# Mutating a nanobody against a Candidatus Accumulibacter protein

The target is a polyhydroxyalkanoic acid system protein from Candidatus Accumulibacter.

Target sequence: MSDINIRRQHGKTRADARSSAEHMASELKEEFDLDYAWNGDVMRFKRPGLTGELSLDDSEVTLHIHLGFLLFALKPTIEREVHRFFDENFPT

Starting nanobody: DVQLQESGGGSVQAGGSLTLSCTASGLVSRIVLMGWYRQAPGKERELIATISVDGILYYKDSVQGRFIITRDNTGDNTKSTVTLQMNRLKPEDTAVYYCNTIVLRGLRETWGQGTRVTVSS

Every structure and binding outcome here comes from prediction, not measurement.

## R108A and E109Q

The starting nanobody is our first reference, and its CDR3 residues Arg108 and Glu109 make no lasting contact with the target. Do R108A and E109Q disrupt association?

No, predicted association is about the same, and the reference stays. Neither new side chain engages the target, which probably explains the tolerance despite some contact shifts elsewhere.

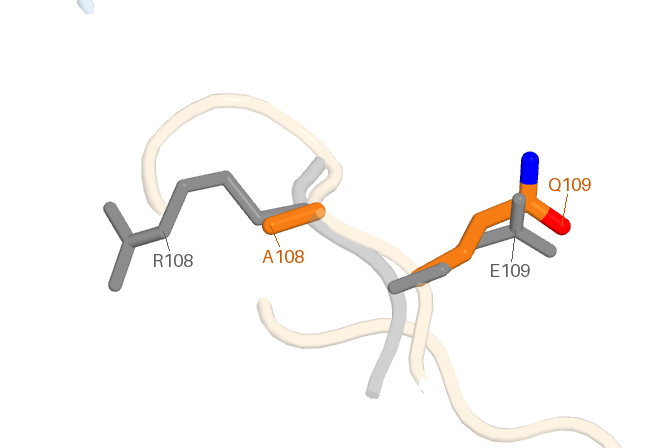
R108A and E109Q, with old side chains gray and new ones orange; target residues, blue in other close-ups, are too distant to appear. Here and below, any dashes link polar atoms that lie close in one sampled model; the discussion ignores those that don't recur across predictions.

## V32L and D54Y

Val32 in CDR1 rests against target Leu74 and Thr77. Asp54 in CDR2 touches target Pro76, hydrogen-bonds to Thr77 and forms a salt bridge with Arg80. How do V32L and D54Y change predicted affinity?

It falls sharply, and the binder cannot be placed reliably. Lost charge pairing or added bulk could be responsible.

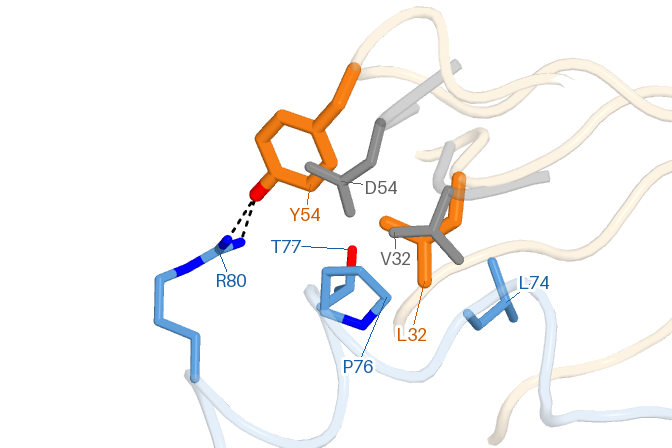
D54Y and V32L beside target Leu74, Pro76, Thr77 and Arg80.

## L104N and R105Q

In CDR3, Leu104 packs against target Glu31, Thr77 and Glu81, while Arg105 grazes target Glu30 and Glu31. Does the nanobody bind better with L104N and R105Q?

No, predicted binding is worse. Asn104 only brushes target Glu31, and Gln105 stays as peripheral as the arginine. Lost leucine packing is the likeliest cause, though the mutations come together.

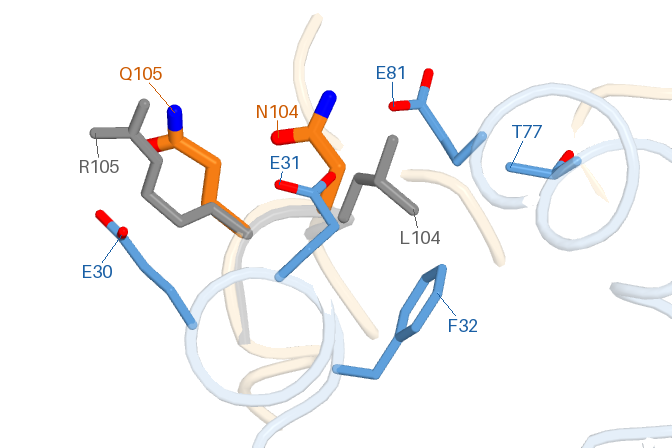
L104N and R105Q near target Glu30, Glu31, Thr77 and Glu81.

## L104V

Is L104V, which shortens that same leucine and changes nothing else, favourable for binding?

It is strongly unfavourable in the prediction. Val104 hardly reaches target Glu31 and loses Thr77 and Glu81. Being hydrophobic is apparently not enough: the position seems to need leucine's reach and shape.

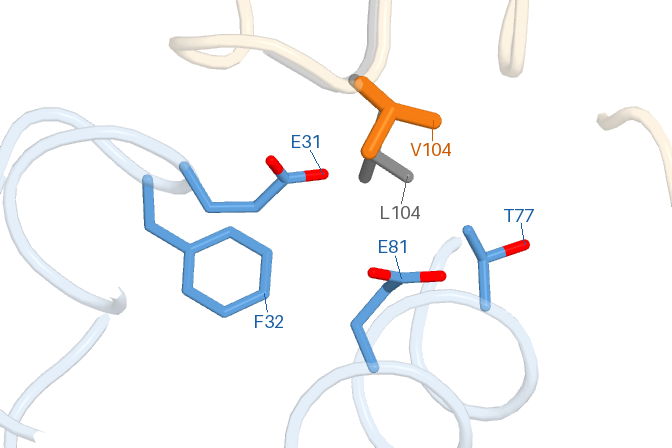
L104V with target Glu31, Phe32, Thr77 and Glu81.

## S52Y and L107M

Ser52 in CDR2 touches target Ala73, and Leu107 in CDR3 nestles against target Phe32, Arg47 and Leu71. Do S52Y and L107M make a better or a worse binder?

A much worse one, by prediction, with no dependable binding arrangement. Tyrosine may crowd the interface, or flexible methionine may fit less snugly; this candidate cannot separate the two.

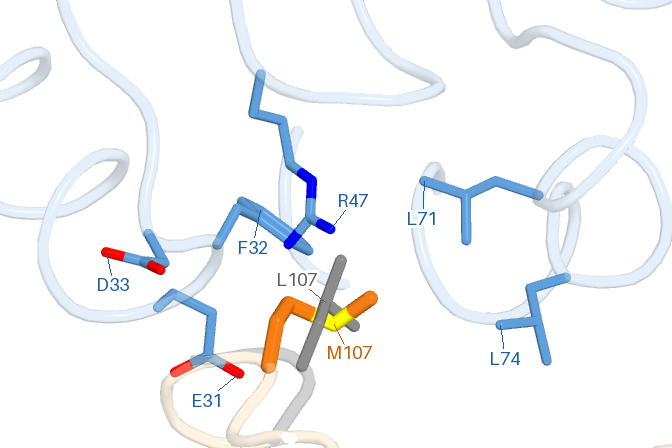
L107M among target Phe32, Arg47, Leu71 and Leu74.

## I31A and D54E

Ile31 in CDR1 has no stable target contact, whereas binder Asp54 meets target Pro76, Thr77 and Arg80. Do I31A and D54E disrupt association?

Yes, predicted association weakens. Glu54 keeps the salt bridge to target Arg80 but loses the other contacts, suggesting that length matters as well as charge. An indirect effect of I31A remains possible.

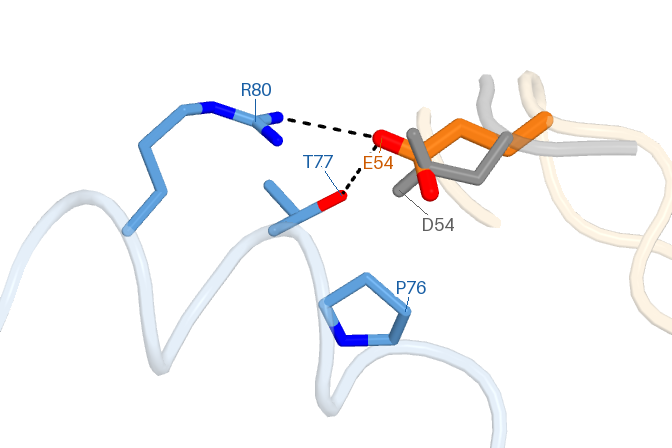
D54E beside target Pro76, Thr77 and Arg80.

## L104H and L107F

Binder Leu104 lies against target Glu31, Thr77 and Glu81, and binder Leu107 against target Phe32, Arg47 and Leu71. Does the nanobody bind better with L104H and L107F?

No, it is predicted to bind worse. Phe107 keeps the leucine's partners and adds target Leu74 and Ile78, but His104 merely skims target Glu31. The loss at 104 plausibly outweighs any gain at 107.

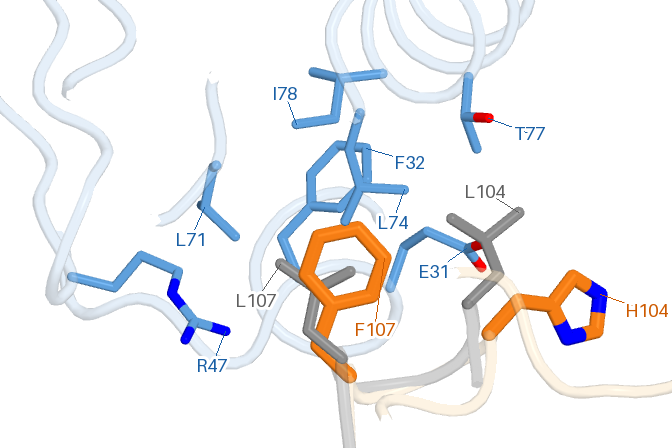
L107F and L104H amid target Glu31, Phe32, Arg47, Leu71, Leu74 and Ile78.

## V32F and L107A

V32F enlarges the binder residue beside target Leu74 and Thr77, while L107A trims the one against target Phe32, Arg47 and Leu71. Is the pair favourable?

It is predicted to be very unfavourable, and no trustworthy complex emerges. Alanine probably leaves a hydrophobic space unfilled, and phenylalanine may be too large for its site.

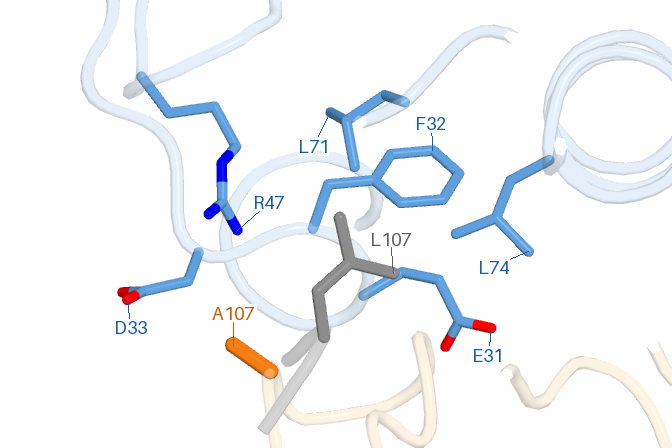
L107A, laid onto the reference pose, near target Phe32, Arg47 and Leu71.

## L33W and R105Y

Leu33 in CDR1 contacts target Leu74, and binder Arg105 lightly touches target Glu30 and Glu31. Do L33W and R105Y give a better or a worse binder?

A far worse predicted binder. Trp33 still meets target Leu74 and Tyr105 leans on target Glu31, but binder Ser52 and Leu104 lose target Ala73 and Thr77, respectively. The large rings may displace neighbouring parts of the interface.

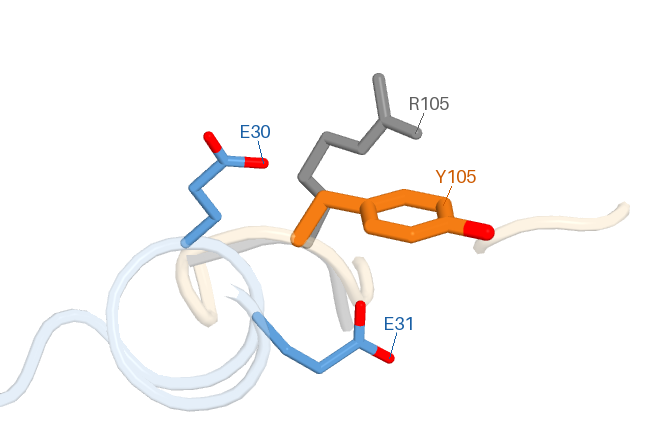
R105Y next to target Glu30 and Glu31.

## L104H and L107E

This candidate replaces both CDR3 leucines, which between them cover target residues including Phe32, Leu71 and Thr77. Do L104H and L107E disrupt association?

Yes, predicted association suffers badly, leaving the binder's position uncertain. L104H fared less poorly alongside Phe107, so the hydrophobic site likely resists glutamate, even with target Arg47 nearby.

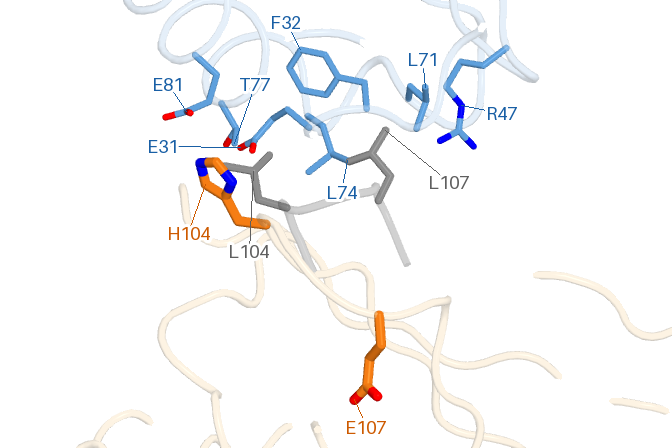
L104H and L107E, overlaid on the reference pose, with target Glu31, Phe32, Arg47, Leu71 and Thr77.

## L107K

L107K alone puts a positive charge where leucine meets target Phe32, Arg47 and Leu71. What happens to predicted affinity?

It drops steeply, with no convincing docked structure. Burying lysine's charge among hydrophobic residues, and beside an arginine, is probably costly.

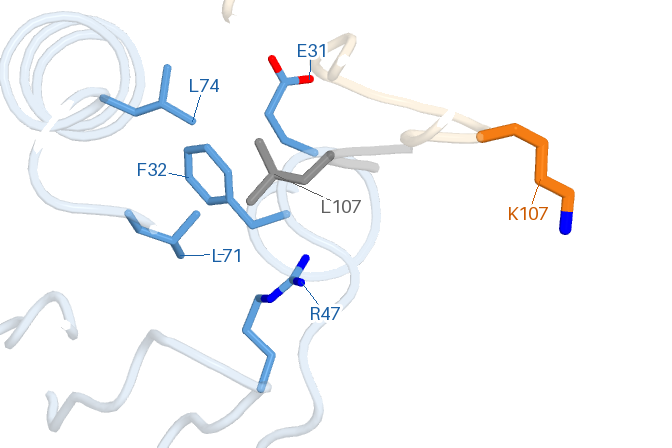
L107K, placed on the reference pose, among target Phe32, Arg47 and Leu71.

## Y58I

Tyr58 in CDR2 rests on target Phe69. Does the nanobody bind better with Y58I?

No, predicted binding is about the same, so the reference stands. Ile58 contacts target Phe72 and Ala73 instead, apparently trading one packing site for a comparable one.

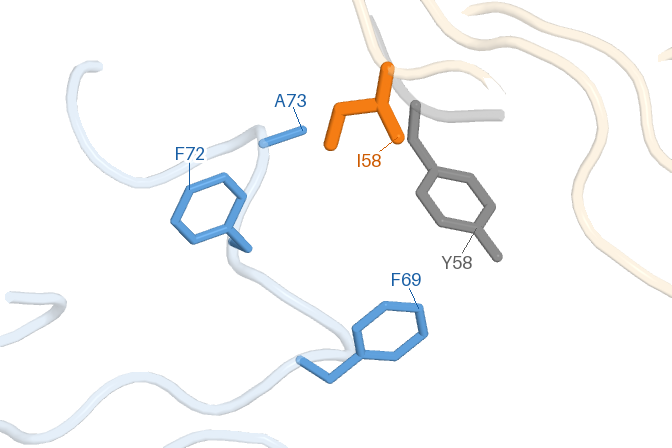
Y58I with target Phe69, Phe72 and Ala73.

## Y58N

Y58N swaps the same ring on target Phe69 for a small polar amide. Is that favourable or unfavourable?

Favourable, the prediction says, and this candidate becomes the reference. Asn58 hydrogen-bonds to the backbone of target Phe69 and packs against Phe69 and Phe72. Binder framework residue Leu47 picks up target Phe69 and Leu70, while binder Asp54 loses target Pro76. The hydrogen bond may be what distinguishes asparagine from isoleucine: even a hydrophobic patch offers polar backbone atoms.

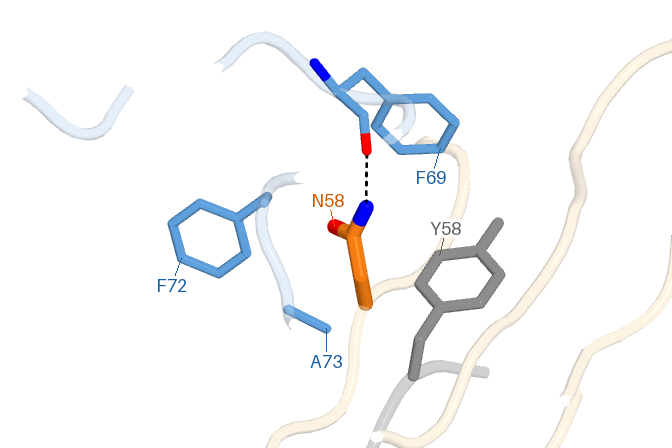
Y58N with target Phe69, Phe72 and Ala73.

## V32T and S52N

In the new reference, binder Val32 touches target Leu74, and binder Ser52 sits against target Ala73, hydrogen-bonding to its backbone. Do V32T and S52N make a better or a worse binder?

A much worse one is predicted, without a reliable pose. Threonine adds polarity beside a leucine and asparagine changes the hydrogen-bond geometry, but the cause is unresolved.

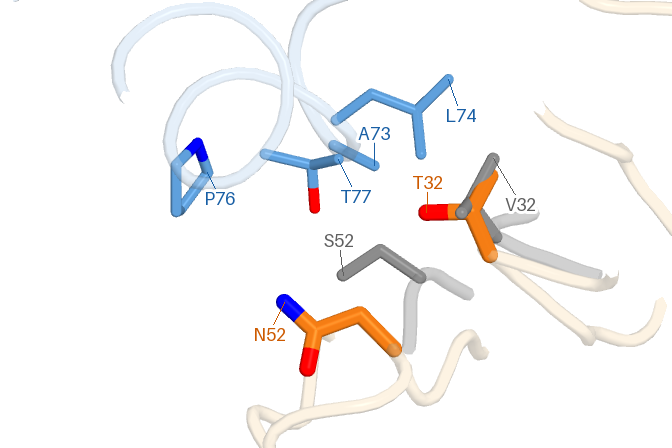
V32T and S52N near target Ala73, Leu74, Pro76 and Thr77.

## D54W and Y59R

In CDR2, Asp54 hydrogen-bonds to target Thr77 and pairs with Arg80, while binder Tyr59 just grazes target Phe69. Do D54W and Y59R disrupt association?

Yes, predicted association is greatly weakened. Trp54 loses both polar interactions and only brushes target Thr77; binder Arg59 remains marginal. Removing the aspartate is the likelier cause, although it is not isolated here.

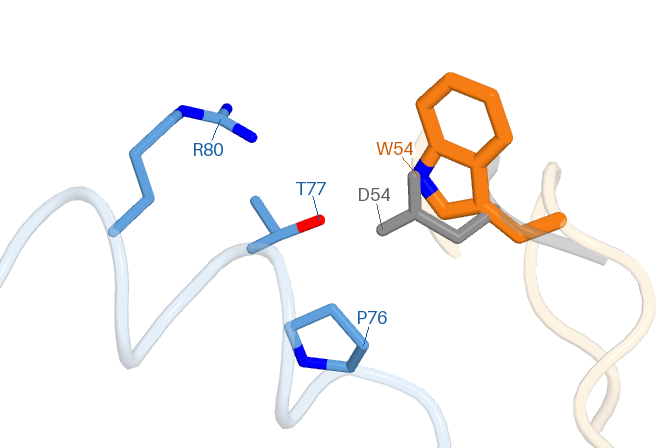
D54W beside target Pro76, Thr77 and Arg80.

## G106S

Gly106 in CDR3 makes backbone-to-backbone hydrogen bonds with target Glu30 and Glu31. How does G106S change predicted affinity?

It falls. Ser106 keeps the backbone pairing with target Glu31 and still bonds to the backbone of Glu30, though no longer through its own backbone. So small a shift does not clearly explain the decline.

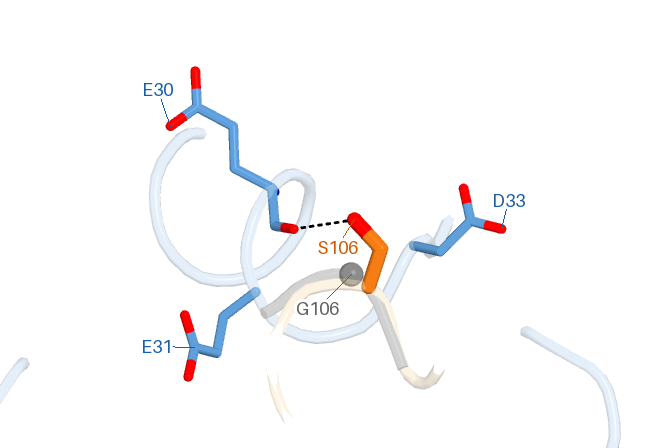
G106S alongside target Glu30, Glu31 and Asp33.

## V32S and S52L

Binder Val32 contacts target Leu74, and binder Ser52 touches and hydrogen-bonds to target Ala73. Does the nanobody bind better with V32S and S52L?

Yes, predicted binding improves, and both mutations join Y58N in the reference. Ser32 scarcely touches target Leu74, while Leu52 reaches target Pro76. Binder Leu33 gains target Ala73, framework Tyr37 gains target Phe69, and binder Leu47 moves from target Phe69 and Leu70 to Phe72. Binder Asp54 gives up its hydrogen bond to target Thr77.

Shrinking one side chain while enlarging the other may let the binder settle differently against this helical surface. Neither mutation can take the credit alone.

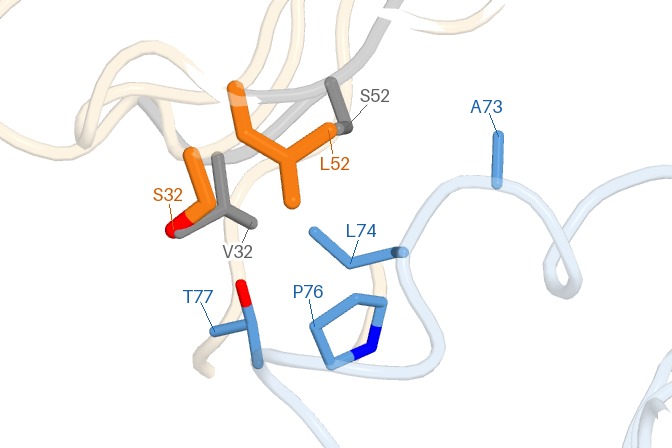
S52L and V32S near target Ala73, Leu74, Pro76 and Thr77.

## D54E and L107P

Binder Asp54 now has just its salt bridge to target Arg80, and binder Leu107 contacts target Phe32, Arg47, Leu71 and Ile78. Are D54E and L107P favourable?

They are predicted to be highly unfavourable, and the complex becomes uncertain. Proline probably sacrifices packing and constrains the loop, while the longer acid may add to the cost.

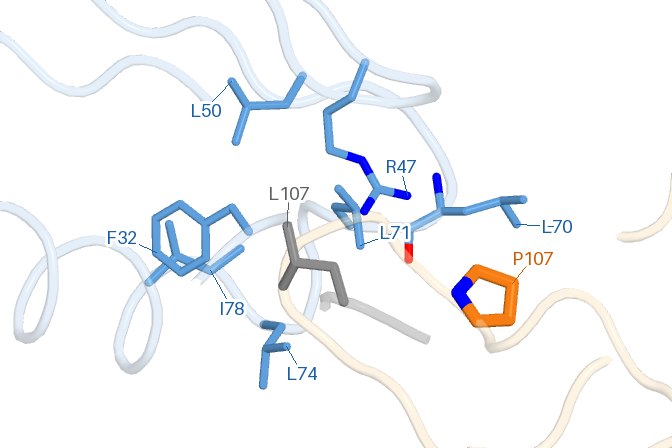
L107P, superimposed on the reference pose, among target Phe32, Arg47, Leu71 and Ile78.

## G106K

The backbone of binder Gly106 now hydrogen-bonds to target Arg47 and to the backbone of target Glu31. Does G106K make a better or a worse binder?

Neither; predicted binding stays comparable, and the mutation is not kept. Lys106 preserves those bonds, touches target Asp33, and adds packing, a salt bridge and a hydrogen bond with target Glu30. These gains may only offset a cost of replacing flexible glycine, which would also fit the serine result.

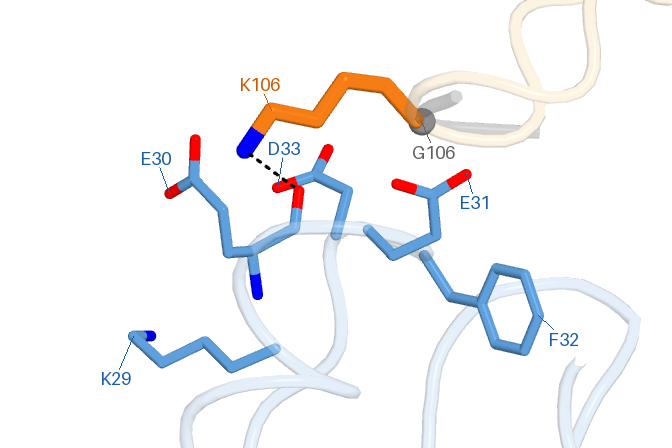
G106K alongside target Glu30, Glu31 and Asp33.

## The resulting design

The best design carries V32S, S52L and Y58N. Its interface is confidently modelled, and it is predicted to bind better than the starting nanobody.

Final sequence: DVQLQESGGGSVQAGGSLTLSCTASGLVSRISLMGWYRQAPGKERELIATILVDGILNYKDSVQGRFIITRDNTGDNTKSTVTLQMNRLKPEDTAVYYCNTIVLRGLRETWGQGTRVTVSS

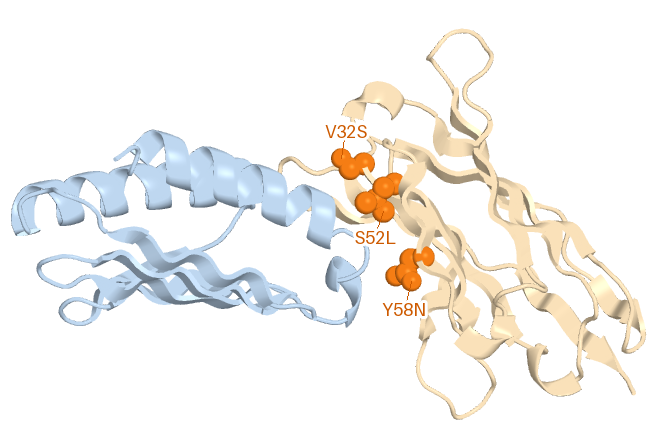
The final complex, with the target pale blue, the binder pale orange and the mutated side chains as orange spheres.

## What this target wants

In CDR3, the predictions favour two hydrophobic anchors: Leu104 against target Phe32, Thr77 and Glu81, and Leu107 against target Phe32, Arg47, Leu71 and Ile78. Between them, binder Arg105 pairs with target Glu30 and Glu31, and position 106 supplies backbone hydrogen bonds, with glycine or lysine preferred to serine.

In CDR1 and CDR2, they favour a short acid at 54 facing target Arg80, and a small Ser32 combined with Leu52, which joins binder Ile56 on target Pro76. Binder Leu33 covers target Ala73 and Leu74, while framework Tyr37, Leu47 and Trp111 cover the target's Phe69, Leu70 and Phe72 patch. Asparagine at binder position 58 helps when introduced, although it is not among the final model's main contacts.

The predictions argue against shortening Leu104 or putting a charge at 107. Less directly, because the evidence comes from paired mutations, they also discourage polar residues at 104, alanine or proline at 107, replacing Asp54, and large aromatic rings at binder positions 32, 33 and 52.